Scientist: The target is the ribonuclease VapC from Actinomycetes, possibly just one domain of it.
Target sequence: MVTYYYLDSSVAVRIVLGHSSSAAQWFDSTTGRDDDRVVSSRILRTEITRVLRRESLPVTVRDQVLDYVDTIPLDHAVLQEAEAIIPHIRTLDAIHLASALRSGLEDLAVVTHDTTMKSVAAAIGFRITDPVG
Starting nanobody, numbered straight along the chain: QVQLQESGGGLVQPGGSLRLSCAASGDTSNIHRVGWYRQAPGHQRELVAVKLGGWIEGYTESVKGRFTISRDNARKMVYLQMNSLKPEDTAVYYCNAKASESYDPDSESDDYWGQGTQVTVSS

Predicted starting complex, target first:
Amino acid sequence: MVTYYYLDSSVAVRIVLGHSSSAAQWFDSTTGRDDDRVVSSRILRTEITRVLRRESLPVTVRDQVLDYVDTIPLDHAVLQEAEAIIPHIRTLDAIHLASALRSGLEDLAVVTHDTTMKSVAAAIGFRITDPVG
Amino acid sequence: QVQLQESGGGLVQPGGSLRLSCAASGDTSNIHRVGWYRQAPGHQRELVAVKLGGWIEGYTESVKGRFTISRDNARKMVYLQMNSLKPEDTAVYYCNAKASESYDPDSESDDYWGQGTQVTVSS
Repeated sequence: MVTYYYLDSSVAVRIVLGHSSSAAQWFDSTTGRDDDRVVSSRILRTEITRVLRRESLPVTVRDQVLDYVDTIPLDHAVLQEAEAIIPHIRTLDAIHLASALRSGLEDLAVVTHDTTMKSVAAAIGFRITDPVG
Repeated sequence: QVQLQESGGGLVQPGGSLRLSCAASGDTSNIHRVGWYRQAPGHQRELVAVKLGGWIEGYTESVKGRFTISRDNARKMVYLQMNSLKPEDTAVYYCNAKASESYDPDSESDDYWGQGTQVTVSS
């Protein structure tokens, strides 16, 4: 049985920038186990890249996280799903939740530190994990 | 309230090696980013290497594969191992640390700099 973890930007950015040692430890241990898989939207790469450019950091830093994340394509079906989410949430967060919904993965937890994302994801029926705390 | 003190600079021949050290003192508990920058005469200060958290490292393209950043938290030290040195590596090298009490990446970080150590690669 494989457990899937959908990684959102609130946690991923904190891992990449070194702002949360607990999230980094969670990521390292989770990606080191065969029973666990980390997934996210193709948009996560864009989000991390924009953060690295804002910070004037080498863009290749993103690979040290993203090489261990399976990517869900961003397409018309995902965008339609994001439009259909009824509770108010920011556009990029809606795309993340829609990607999680359309993944078809049965044993999936949403990994987020964002309070609004936690609330909306739980209302949709996702398990939530926050390795930042 | 972090002070950084570099050492280990000097004169070296092309192809040689140097190891720079940076000693941190004061309240180092919230340091989430350490790095090395360099500035050659007539140029802007540029990033050389950065260590983010415990295991993520970034390097500017011109030093990748030749330089290695490391951090010893027990000794409060940051190192830059510089191998295969070239004349274009000649610069003043600065240790840098960023600290923040918040886990919010958008919050303001305190930025600390050492005084610099000269590295000269003579041809």
Structures and outcomes here are all computed: candidates are judged by how good their modelled interfaces look, and no affinity has been measured. The first candidate is S102Y, in CDR3 of the binder. How does it compare with the starting design?

Colleague: It is a predicted loss, so the baseline stays as it is. Ser102 only grazes the target's His19, and Tyr102 finds no lasting contact at all. Next door, binder Tyr103 loses its backbone hydrogen bond to Arg14, and Pro105 no longer touches Val13. The bulky ring probably disturbs a loop that was already well placed.

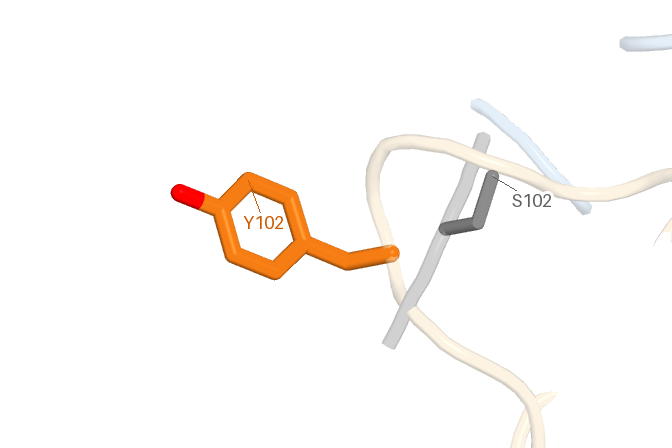
Close-up of S102Y, with the old side chain in gray and the new one in orange; no target residue (blue) is close enough to be drawn. In every panel, a dashed line is a polar contact in that particular model; the discussion ignores those that don't recur across predictions.

Scientist: What about I56P, in CDR2?

Colleague: That replacement is expected to reduce affinity by a large margin. In the baseline, Ile56 sits against Ile15 and Val16 of the target. With Pro56 the model no longer settles on a clear way of binding. Proline is smaller and stiffens the backbone, which may not suit this loop.

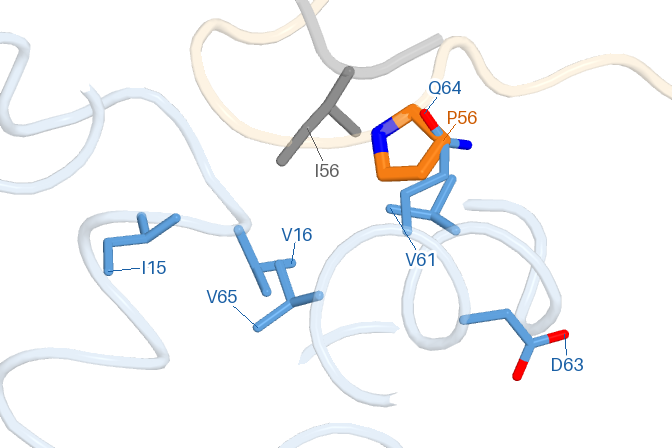
Close-up of I56P laid onto the earlier design's pose, with target residues Ile15, Val16 and Gln64 among those drawn.

Scientist: The next candidate has two CDR2 replacements, G53K + E57G.

Colleague: A large predicted loss. Gly53 grazes the target's Gly18, while the backbone of Glu57 hydrogen-bonds to Gln64. Neither contact can be relied on in the variant, whose placement is uncertain. A long charged chain at 53 and a more flexible glycine at 57 could each do harm, and this pair can't separate them.

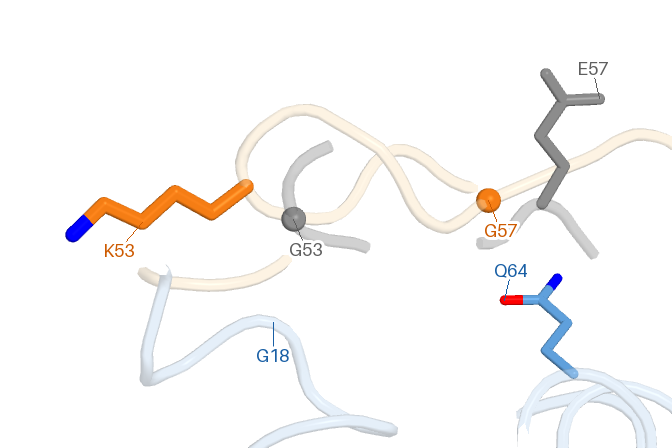
Close-up of G53K + E57G, with target residues Gly18 and Gln64.

Scientist: And G53R + D104A, one replacement in CDR2 and one in CDR3?

Colleague: Affinity is expected to fall sharply here too. Gly53 lies by Gly18, and Asp104 lies at the edge of Arg14 and His19. The model finds no dependable pose for the pair. Arginine brings bulk and charge to 53, while alanine removes a negative charge near Arg14; either might matter, and the blame stays shared.

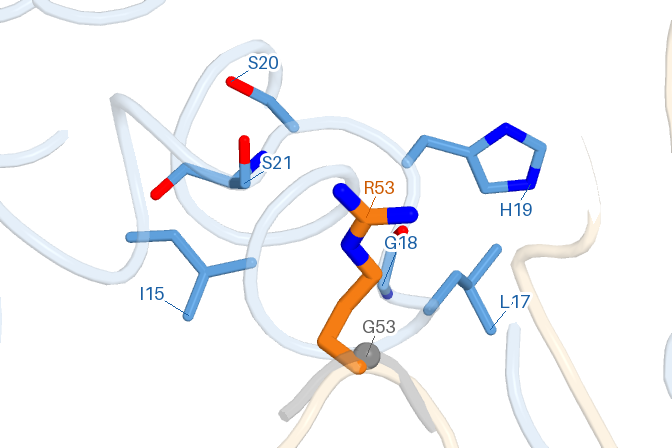
Close-up of G53R laid onto the earlier design's pose, with target residues including Leu17, Gly18 and His19.

Scientist: Y59I is at the end of CDR2. How does it do?

Colleague: Badly: the predicted loss is large. Yet Tyr59 makes only slight contact with the target's Pro58, and Ile59 does the same. The contacts don't explain the result.

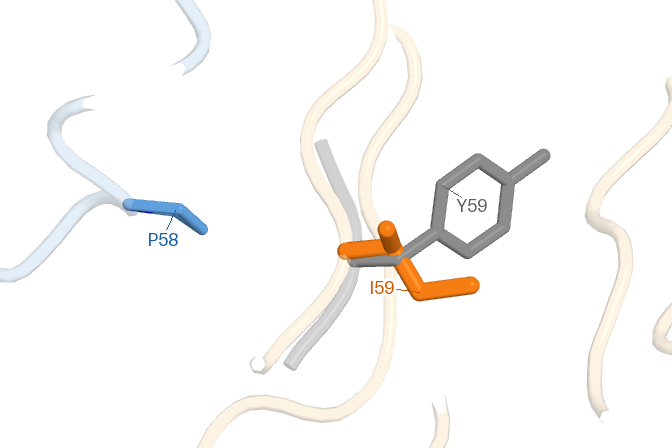
Close-up of Y59I, with target residue Pro58.

Scientist: Now L52V, a single replacement in CDR2.

Colleague: It is expected to reduce affinity strongly. Leu52 reaches Leu17, Leu57 and Val61, a greasy patch on the target. Val52 is also hydrophobic but shorter, so it probably fills that patch less well, and the model gives no trustworthy pose for it.

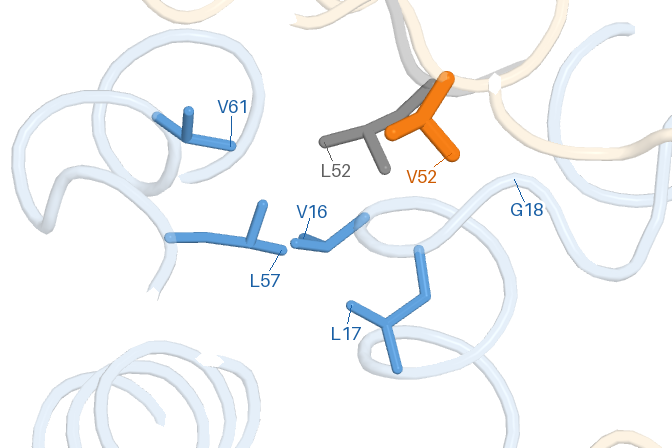
Close-up of L52V laid onto the earlier design's pose, with target residues including Leu17, Leu57 and Val61.

Scientist: W55Y + Y59M changes two aromatic residues of CDR2. What is the outcome?

Colleague: Another large predicted loss. Trp55 lies against Ile15, Phe27 and Gln64, and the smaller Tyr55 may not cover them as well. But Tyr59 changes too, and Y59I is costly by itself, so W55Y can't be held responsible alone. The variant's own contacts are too uncertain to read.

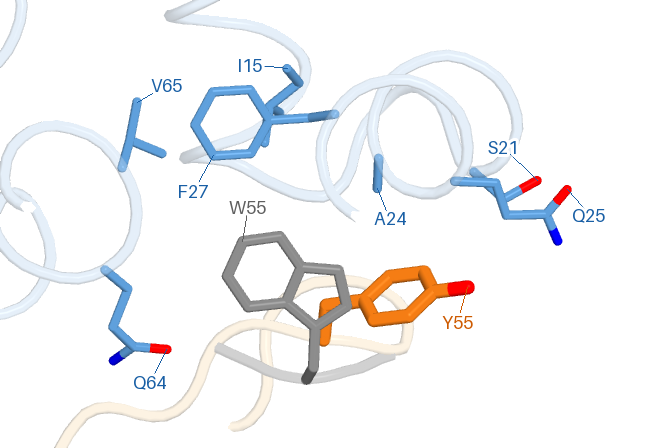
Close-up of W55Y, with target residues including Ile15, Phe27 and Gln64.

Scientist: Next is Y103D, in CDR3.

Colleague: This one is a predicted gain, and Asp103 joins the baseline. Tyr103 touches His19, Ser20 and Val132, and its backbone hydrogen-bonds to Arg14. Asp103 gives up the packing, keeps the backbone bond and adds a salt bridge to Arg14. Pro105 also gains a backbone hydrogen bond to Arg54. Opposite charges meeting at Arg14 are the likely benefit.

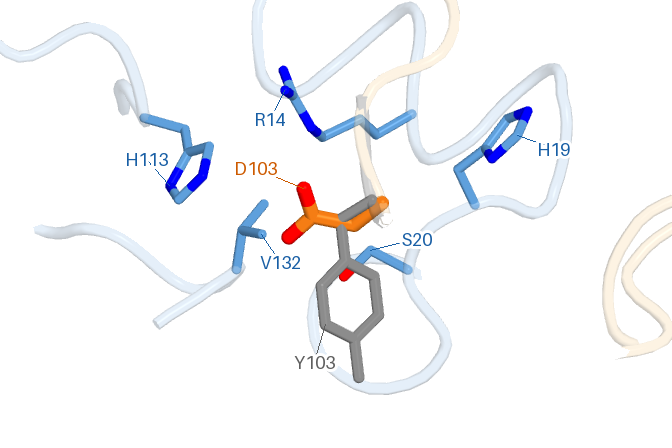
Close-up of Y103D, with target residues including Arg14, His19 and Val132.

Scientist: With Asp103 in place, how does I56P fare?

Colleague: Its predicted loss is large, as it is on the starting design. Ile56 now touches Ile15, Val16 and Gln64, and the model can't place Pro56 reliably against them. Asp103 evidently doesn't make proline acceptable here.

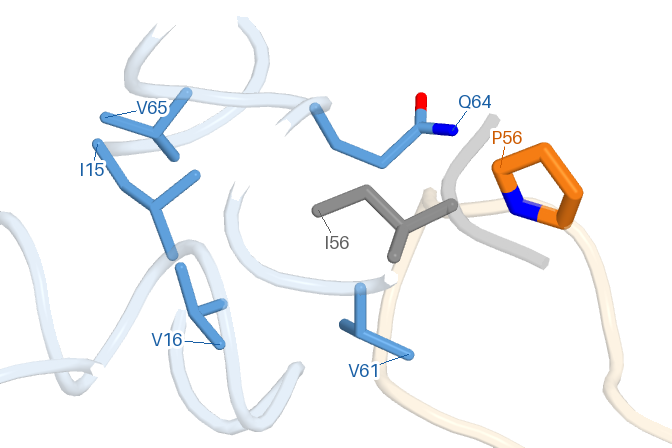
Close-up of I56P on the design carrying Asp103, with target residues including Ile15, Val16 and Gln64.

Scientist: E57K + D103P pairs a CDR2 replacement with one at the new aspartate.

Colleague: Together they are expected to reduce affinity, so Glu57 and Asp103 stay. Lys57 keeps the backbone hydrogen bond to Gln64. Pro103 keeps the one to Arg14 and touches Val132, but it has no charge to form the salt bridge. The backbone bond from Pro105 to Arg54 goes as well. The lost charge pairing is a plausible cause, though the two replacements aren't tested apart.

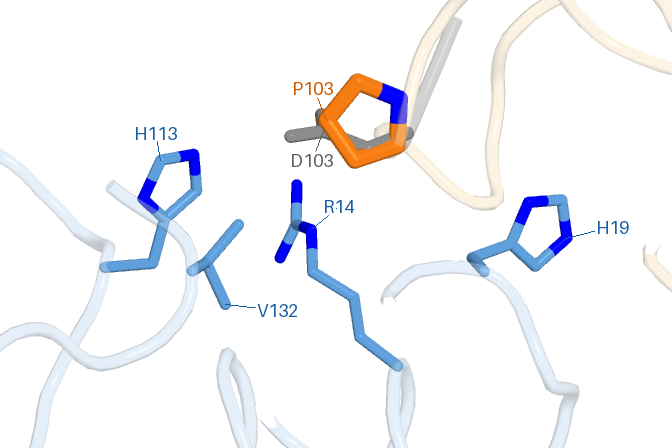
Close-up of D103P, with target residues including Arg14, His19 and Val132.

Scientist: Back to position 52, this time with L52M.

Colleague: A predicted gain, so Met52 is carried forward. In the current baseline Leu52 touches Leu17 and Leu57; Met52 keeps both and adds Val61. Its long, flexible, greasy side chain probably suits this patch.

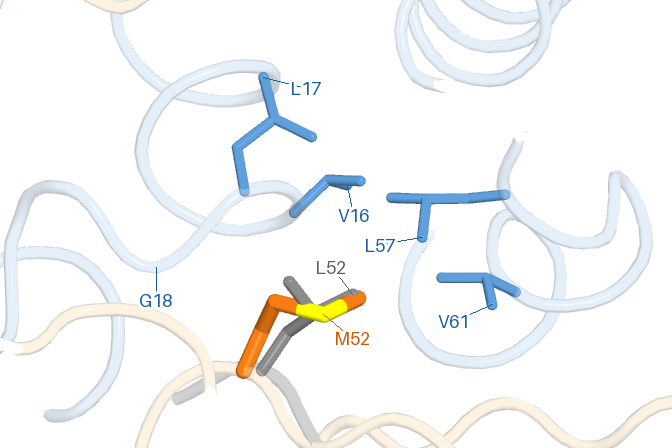
Close-up of L52M, with target residues including Leu17, Leu57 and Val61.

Scientist: Does I56P behave differently beside Met52?

Colleague: No, a large predicted loss again. Ile56 rests on Ile15 and Val16, and the pose with Pro56 is too unsure to trust. The stiffer, smaller residue seems a poor stand-in on this baseline too.

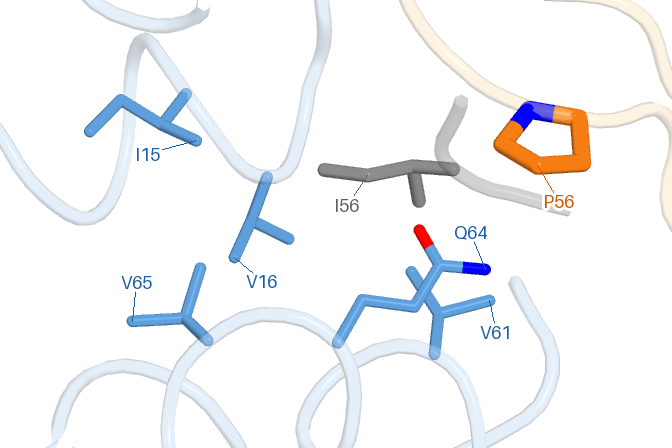
Close-up of I56P on the design carrying Met52, with target residues including Ile15, Val16 and Gln64.

Scientist: What does D104L do in CDR3?

Colleague: It is expected to reduce affinity. Asp104 and Leu104 both merely brush Arg14 and His19, but the nearby salt bridge between binder Asp106 and target Arg54 disappears. Swapping a negative charge for a greasy side chain probably makes this arginine-rich edge less favorable.

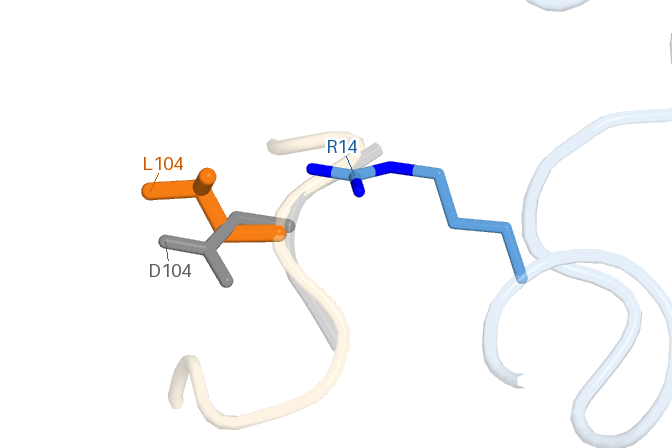
Close-up of D104L, with target residue Arg14.

Scientist: And R33W, in CDR1?

Colleague: A large predicted loss. Arg33 forms a salt bridge with Glu55 and lies on Leu57. The Trp33 side chain hydrogen-bonds to the backbone of Val16 and covers Leu57 and Val61, but it can't replace the charge pairing. Met52 also loses Leu17 and Leu57. The new contacts apparently don't make up for those losses.

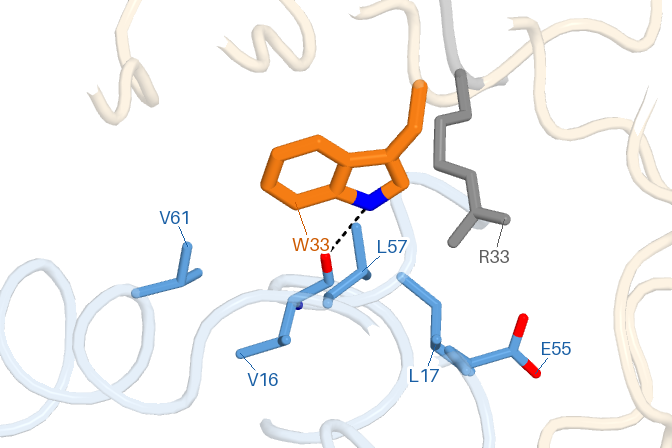
Close-up of R33W, with target residues including Val16, Glu55 and Leu57.

Scientist: P105F puts a large aromatic residue in CDR3. Does it help?

Colleague: No, it is a predicted loss. Pro105 touches Val13 and Arg14, and its backbone hydrogen-bonds to Arg54. Phe105 keeps the first two contacts and adds Leu17 and His19, but the bond to Arg54 is gone. The larger ring may shift the loop away from that bond.

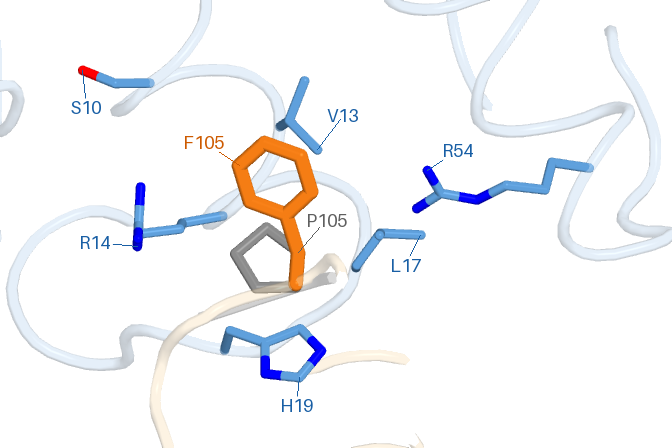
Close-up of P105F, with target residues including Arg14, Leu17 and Arg54.

Scientist: Next, D104F + S109T, both in CDR3.

Colleague: The pair is expected to reduce affinity. Phe104 lies on Arg14, where Asp104 only skims it, while Thr109 loses Ser109's slight touch on His19. Elsewhere, His32 loses its side-chain bond to the backbone of Leu17, Trp55 loses Ala24, and Pro105 loses its backbone bond to Arg54. The added bulk may disturb the fit, but the pair doesn't show which replacement is at fault.

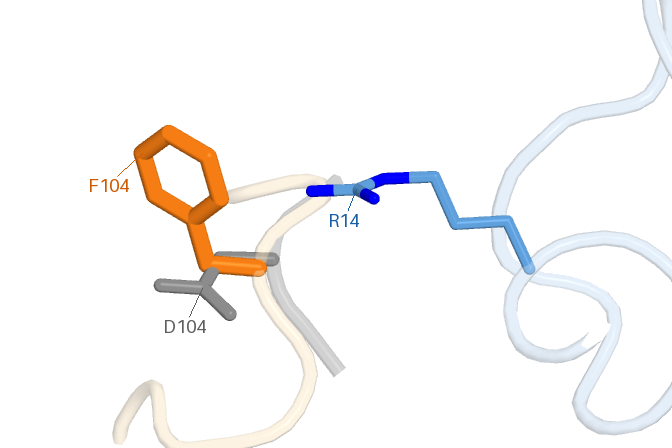
Close-up of D104F, with target residue Arg14.

Scientist: How about G53V + E57K, both in CDR2?

Colleague: A predicted gain, and both replacements enter the baseline. Gly53 barely meets Gly18, whereas Val53 covers Gly18 and Ser21. Lys57 keeps the backbone hydrogen bond to Gln64. Met52 now reaches Gly18, Ile56 reaches Gln64, and the Trp55 side chain hydrogen-bonds to the backbone of Ala24. Valine's modest greasy surface probably helps, but the credit belongs to the pair.

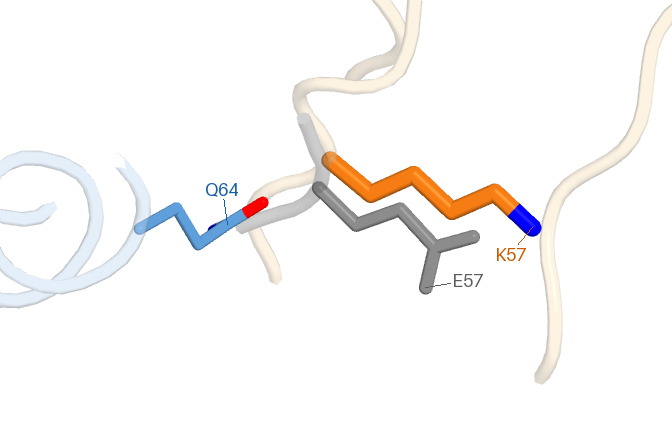
Close-up of E57K, with target residue Gln64.

Scientist: And I56P on this baseline?

Colleague: Essentially no predicted change this time, so Ile56 stays. Ile56 touches Val16 and Gln64; Pro56 is placed clearly and touches Ile15 instead. Met52 gains Val16 and Val61, and Trp55 gains Val65. Those extra contacts may offset what isoleucine gave, so the cost of proline seems to depend on its surroundings.

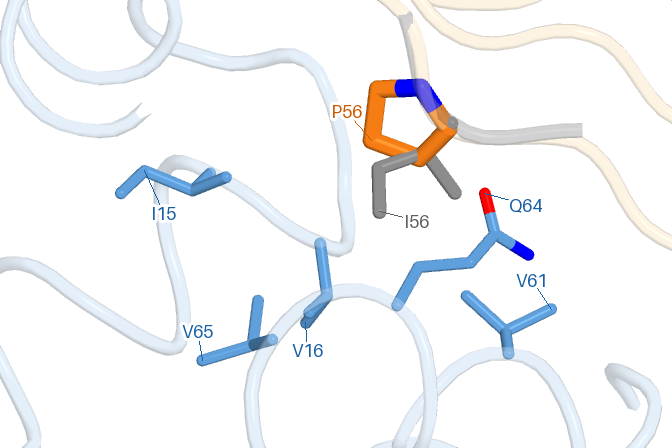
Close-up of I56P on the design carrying Val53 and Lys57, with target residues including Ile15, Val16 and Gln64.

Scientist: Which design is best overall, then?

Colleague: The baseline with L52M + G53V + E57K + Y103D, a large predicted gain over the starting nanobody.
Final design: QVQLQESGGGLVQPGGSLRLSCAASGDTSNIHRVGWYRQAPGHQRELVAVKMVGWIKGYTESVKGRFTISRDNARKMVYLQMNSLKPEDTAVYYCNAKASESDDPDSESDDYWGQGTQVTVSS

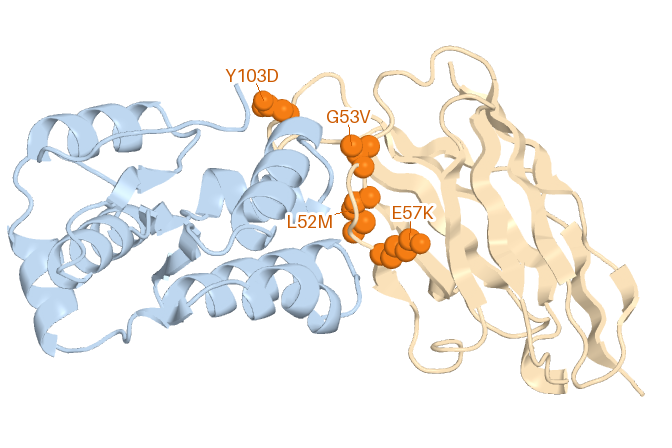
The whole final complex, with the target in pale blue, the binder in pale orange and the side chains that differ from the start as orange spheres.

Scientist: So what does this target want from a binder?

Colleague: The predictions favor charge at the rim and greasy side chains in the middle. Asp103 suits Arg14, Asp106 pairs with Arg54, and Arg33 should stay to meet Glu55. Position 52 wants a long, flexible hydrophobic residue for Leu17 and Leu57: methionine is favored over leucine, and valine falls well short. Trp55 covers Ile15, Ala24 and Phe27 and is best kept, though its only replacement comes with a change at 59.

Scientist: And the remaining positions?

Colleague: At 53, valine looks suitable beside Gly18 and Ser21, while lysine and arginine appear only in pairs that lose badly. Position 57 works through its backbone, with lysine or glutamate. Ile56 is the safer choice, since proline is costly on three baselines and neutral on one. In CDR3, keep Ser102, Asp104 and Pro105: bulk at any of them goes with a predicted loss. Keep Tyr59 too, although the contacts don't say why.